Shaping a nanobody against a DUF1353 protein

How can a binder suit a surface where opposite charges sit side by side? This site, on a DUF1353 domain-containing protein from a marine sediment metagenome, places K92 beside E93 on a helix. Nearby are a strand offering hydrogen bonds at Q85 and S88, and hydrophobic side chains such as F26, V28 and Y89. All structures and binding effects here are computed rather than measured, and they may be mistaken.

The target sequence: MSSFTSPLIVKVLGKHKFELFRSFTFHVDSRYSKELIRVPKGFITDFASVPKAFWSIIPPYGKYTKAAVLHDYLYKYHGFVSGNQTISYTRKEADQLFLKAMEVLGVGRIKRWIMYQAVRRFGAKAWNK

The starting nanobody: QVQLVESGGGLVQAGGSLRLSCAASGITFSKYAMAWYRQDPGKQRALVARIASEGVTTYDDSVKGRFTISRDNAKNTVHLQMNSLKPEDTAVYYCNAFNPATLDNYWGQGTQVTVSS

Residues are numbered sequentially along each chain, with no antibody numbering scheme. Every replacement is in the nanobody, and each variant is compared with the parent sequence, meaning the best design so far.

What does R50P do in CDR2? The binder's R50 forms a salt bridge with target E93, hydrogen-bonds to the backbone of S88 and lies against Y89. The variant ranks lower and has no dependable pose. Proline lacks arginine's charge and reach, and may also distort the backbone.

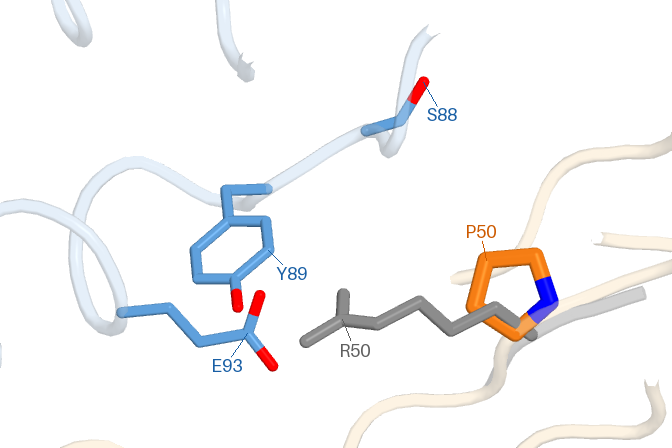
R50P laid onto the parent's pose near target S88, Y89 and E93, with the old side chain gray, the new one orange and target residues blue. Dashes in these pictures mark polar contacts in a single prediction; some don't hold up in repeat predictions, and the text doesn't count them.

How do E54L in CDR2 and N105K in CDR3 fare together? The binder's E54 hydrogen-bonds to target T90 and rests against K92, while N105 hydrogen-bonds to target E35. The modelled interaction gets weaker, and its geometry is uncertain. Leucine cannot make glutamate's hydrogen bond, but either replacement could be responsible.

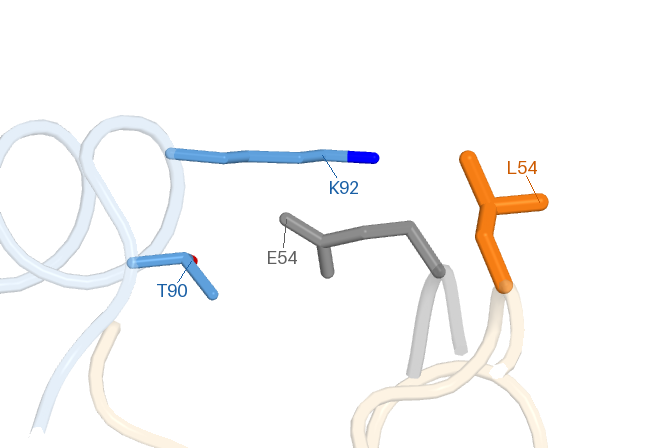
E54L laid onto the parent's pose, with target T90 and K92.

What about R50I with E54K? These CDR2 residues contact the target from S88 to E93. The pair ranks lower, with no reliable placement. Isoleucine cannot form a salt bridge, and lysine could bring positive charge toward target K92, so both are plausible causes.

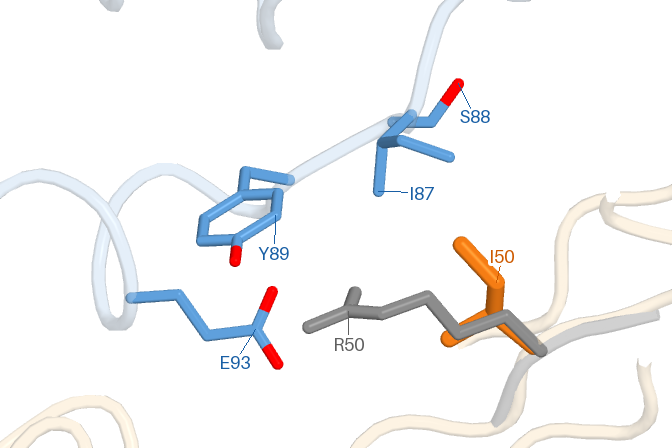
R50I laid onto the parent's pose, with target I87, S88, Y89 and E93.

What follows from P100G and N105L in CDR3? The binder's P100 sits against target E93 and Q96, and N105 bonds to target E35. A lower rank results, and the pose is unresolved. Glycine may loosen the loop and leucine gives up a polar group, but this variant cannot separate those effects.

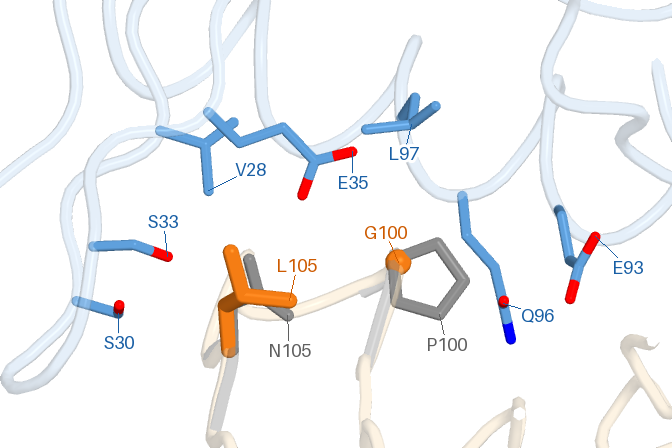
P100G and N105L laid onto the parent's pose, with target V28, S30, S33, E35, E93, Q96 and L97.

How does R50E change the binder? It reverses the charge of the residue paired with target E93. The modelled interaction weakens, leaving no trustworthy pose. If the arrangement were kept, two acids would face each other and probably repel.

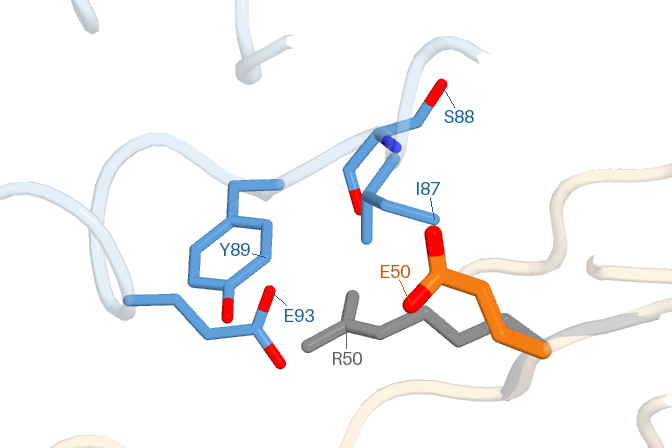
R50E laid onto the parent's pose, with target I87, S88, Y89 and E93.

What happens with K31T in CDR1 and T58N in CDR2? The binder's K31 has no consistent target contact, and T58 rests on target S88. This variant ranks much higher and becomes the parent sequence. T31 still makes no regular contact, and N58 only grazes S88 here, although later models show it hydrogen-bonding to that residue's backbone. The contacts do not explain so large a gain, and neither replacement can take the credit alone.

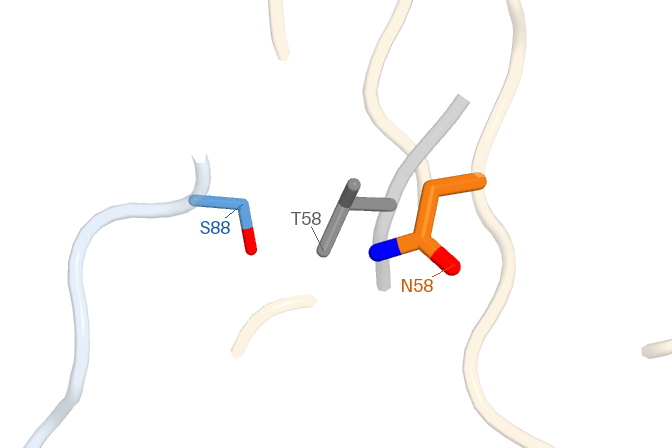
T58N beside target S88.

What is the effect of R50H with Y106G in CDR3? The binder's R50 still engages target S88 and E93, whereas Y106, initially against target Y32, now has no stable contact. The modelled interaction becomes much weaker, with no clear pose. Histidine is shorter than arginine and mostly neutral, so it probably loses the salt bridge, though glycine could also unsettle CDR3.

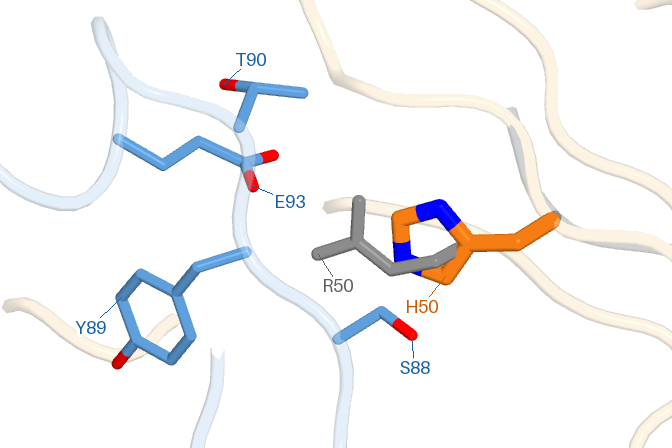
R50H laid onto the parent's pose, with target S88, Y89, T90 and E93.

What does S53D do in CDR2? The binder's S53 makes no lasting contact with the target. The variant ranks higher, and D53 is carried forward. The aspartate forms a salt bridge with target K92, an attraction that seems to outweigh having the like charge of E93 nearby. Elsewhere, the binder's F98 gains contact with target V28, and its W107 hydrogen-bonds to target S33.

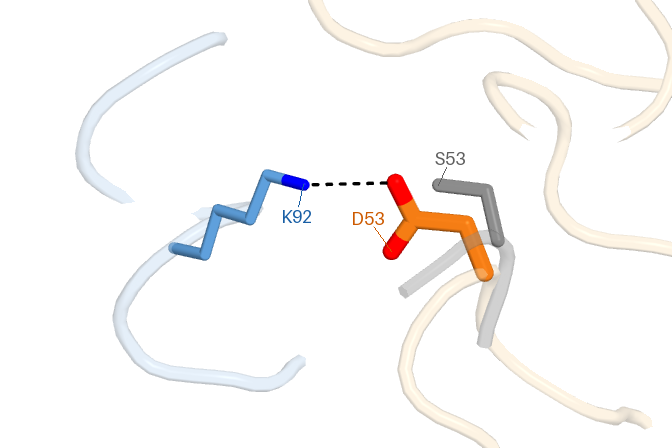
S53D beside target K92.

How does CDR3 respond to F98L and L103W? The binder's F98 touches target V28, and L103 nestles against target F26, V28 and K100. The rank falls sharply, and no pose is convincing. Tryptophan may be too bulky for this patch, or leucine may fail to fill phenylalanine's space.

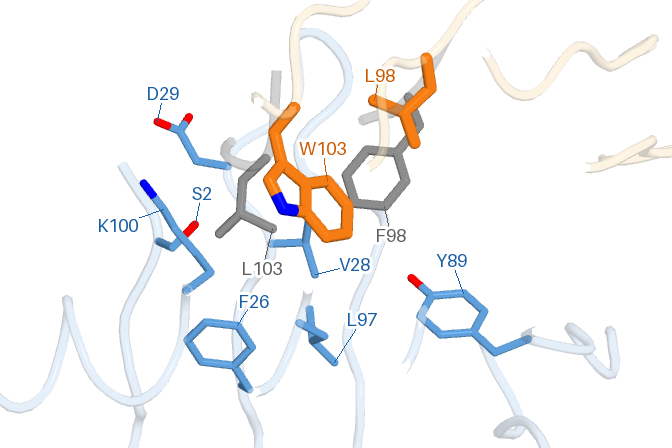
L103W and F98L, with target S2, F26, V28, D29, Y89, L97 and K100.

What about N58S with N105L? The binder's N58 lies against target S88 and bonds to its backbone, while N105 now only skims target S30, S33 and E35. The rank is essentially unchanged, so the parent sequence stays. S58 brushes S88, and L105 brushes S30 and S33. Neither asparagine appears essential. This also casts suspicion on P100G in the earlier pairing with N105L, although that variant had a different parent.

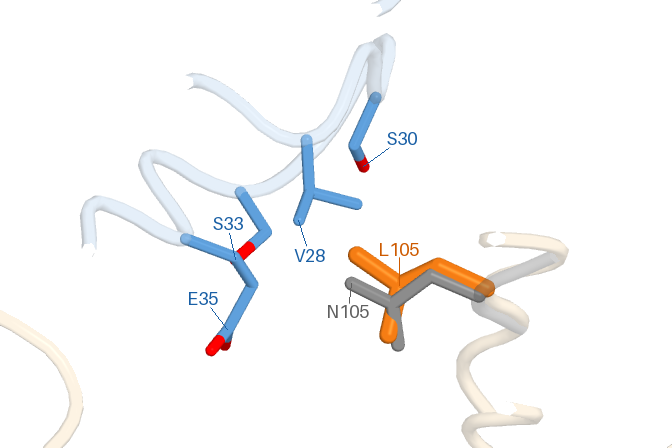
N105L, with target V28, S30, S33 and E35.

Where do E54K and N58Y lead? The binder's E54 contacts target T90 and K92, and N58 contacts target S88. The modelled interaction gets far weaker, and the binder's position is uncertain. Lysine could be repelled by K92, and tyrosine could crowd the target's strand. Neither is tested alone.

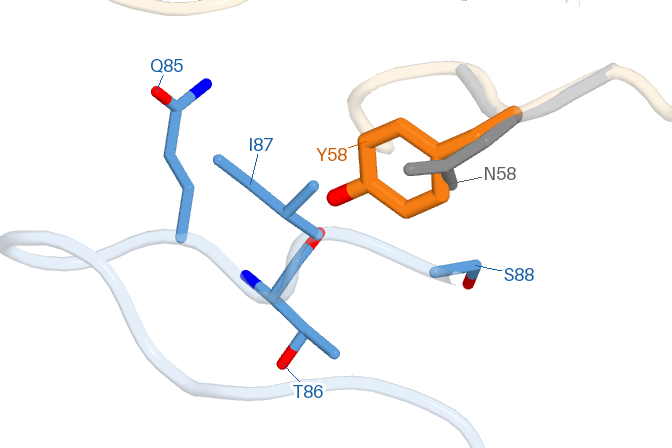
N58Y laid onto the parent's pose, with target Q85, T86, I87 and S88.

What does R50N do? The binder's arginine still reaches target S88, Y89 and E93. The variant ranks far lower and lacks a reliable pose. Asparagine can donate hydrogen bonds but is short and neutral. Together with the other replacements here, this suggests that the position needs length and positive charge.

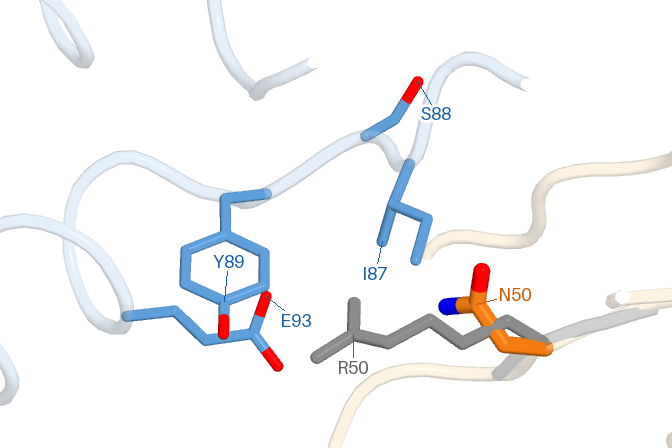
R50N laid onto the parent's pose, with target I87, S88, Y89 and E93.

How does N99L fare in CDR3? The binder's N99 has no persistent target contact. The modelled interaction gets stronger, and this variant becomes the parent sequence. The leucine only grazes target Q96, but framework Y37 gains a hydrogen bond to target E35, and framework Q44 meets target K34. Meanwhile, the binder loses the packing of E54 on T90 and of L103 on V28, along with W107's bond to S33. The benefit may be indirect, through a change in how the nanobody sits.

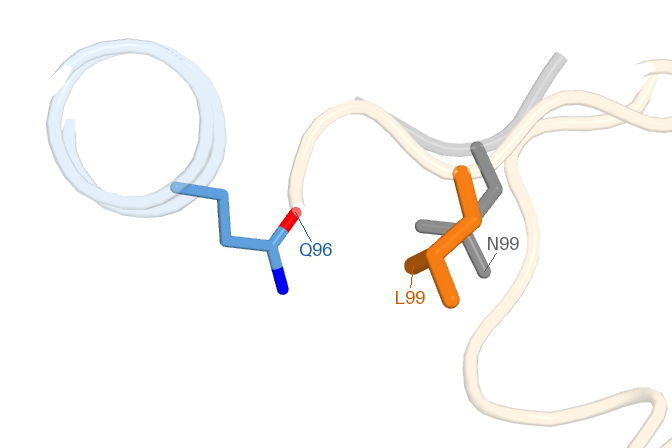
N99L beside target Q96.

What happens with A101L in CDR3? The binder's A101 rests against target Q96. The modelled interaction stays about the same, and the alanine is retained. Leucine touches the same residue, so there seems to be room for extra bulk but no new partner for it.

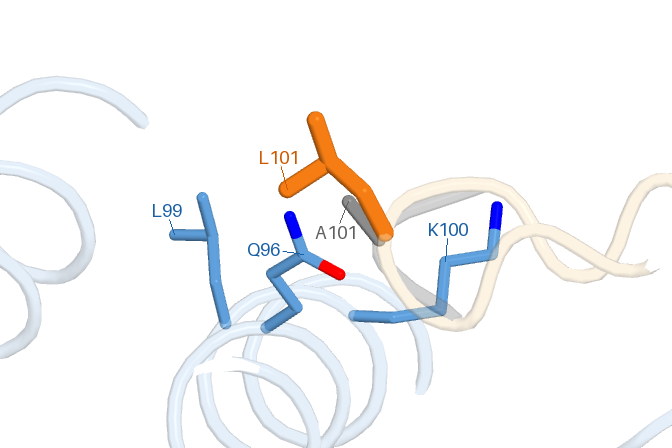
A101L, with the target's Q96, L99 and K100.

What does V56S do in CDR2? The binder's V56 sits against target T90. The variant ranks much lower. The binder adopts a different pose, in which S56 has no regular target contact. Valine's branched, nonpolar side chain probably helps seat CDR2 in a way that the smaller, polar serine cannot.

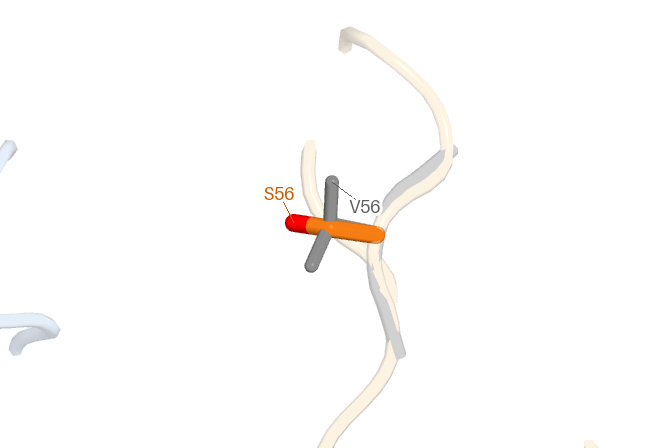
V56S, with the parent binder laid onto the variant's pose and no target residue near enough to draw.

What comes of A52Y in CDR2 with P100V in CDR3? The binder's A52 lightly touches target T90 and E93, and P100 lies against target E93 and Q96. The modelled interaction weakens greatly, with no settled pose. Tyrosine may not fit alanine's space, and valine lacks proline's backbone constraint. Either could account for the loss.

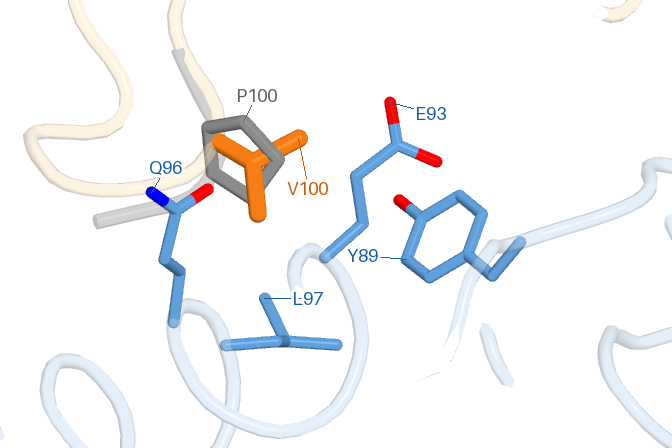
P100V, with target Y89, E93, Q96 and L97.

How does P100K fare alone? The binder's proline faces the target helix at E93 and Q96. The rank drops steeply, and the pose cannot be trusted. Lysine might in principle pair with E93, but glycine, valine and lysine here all occur in lower-ranking variants, suggesting that proline's compact, rigid ring matters more.

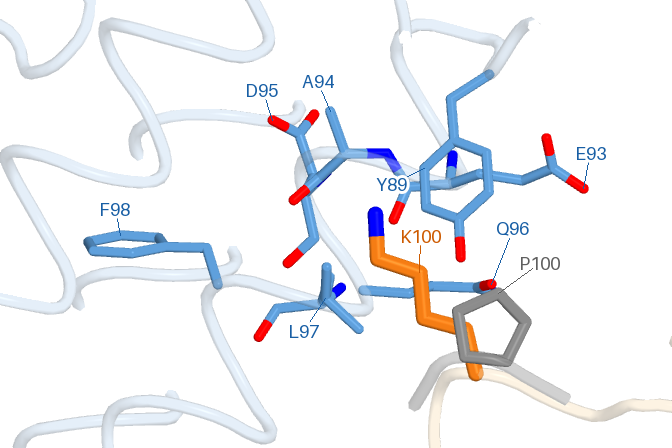
P100K laid onto the parent's pose, with the target's Y89, E93, A94, D95, Q96, L97 and F98.

What do D53S and A101P do together? The binder's D53 forms a salt bridge with target K92, and A101 touches target Q96. The variant ranks far lower. S53 only brushes K92, while P101 still meets Q96. The binder's Y37 and Q44 lose their contacts with target E35 and K34, although L47, E54 and L103 gain packing on target I87, T90 and V28, respectively. Losing the salt bridge is a likely cause, given the earlier gain from S53D alone, but proline may also reshape CDR3.

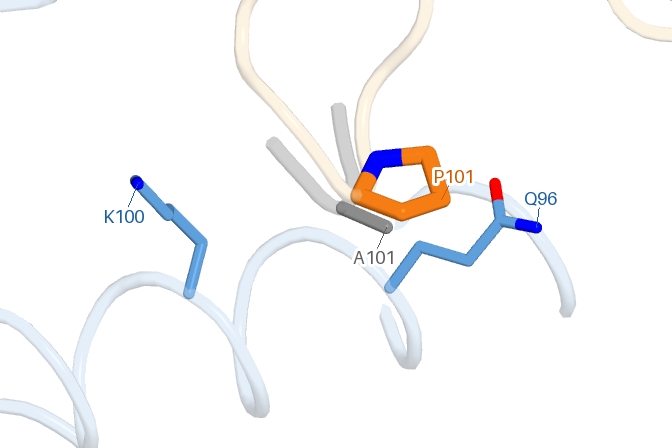
A101P, with target Q96 and K100.

The best design overall carries K31T, S53D, T58N and N99L. It ranks far higher than the starting nanobody, and its interface is predicted with confidence.

The final sequence: QVQLVESGGGLVQAGGSLRLSCAASGITFSTYAMAWYRQDPGKQRALVARIADEGVTNYDDSVKGRFTISRDNAKNTVHLQMNSLKPEDTAVYYCNAFLPATLDNYWGQGTQVTVSS

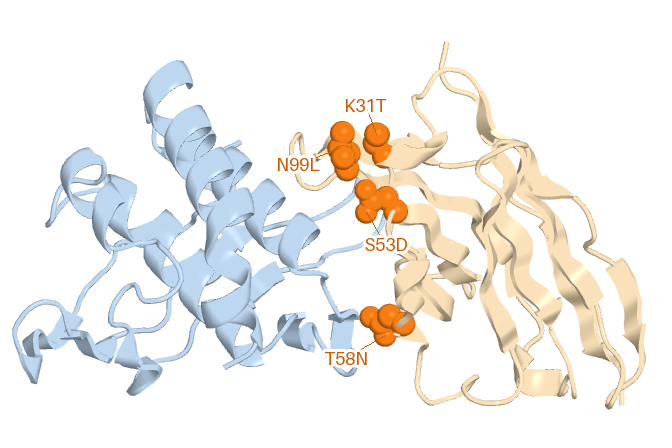
The whole final complex, with the target pale blue, the binder pale orange and side chains that differ from the start as orange spheres.

The predictions favor a CDR2 that complements both neighboring target charges, with the binder's R50 reaching E93 and the S88 backbone, and its D53 pairing with K92. They also favor nonpolar V56 against target T90. Keeping E54 beside target T90 and K92 looks prudent, although it is never changed alone. Binder position 58 appears to accept a small polar side chain, and threonine at 31 belongs to a large but unexplained gain.

In CDR3, the predictions favor leucine at 99 and proline at 100, with L103 retained against target F26 and K100. Positions 101 and 105 appear to tolerate leucine without benefit. The framework completes the modelled interface: Y37, Q44, R45 and W107 meet the target loop from S30 to E35, while L47 and D60 hydrogen-bond to target Q85.

The clearest changes to avoid are shortening or reversing the charge of the binder's R50, putting serine at 56 and replacing P100. Lysine at 54 and large aromatic side chains at 52, 58 or 103 also look unfavorable, though that evidence comes only from paired replacements.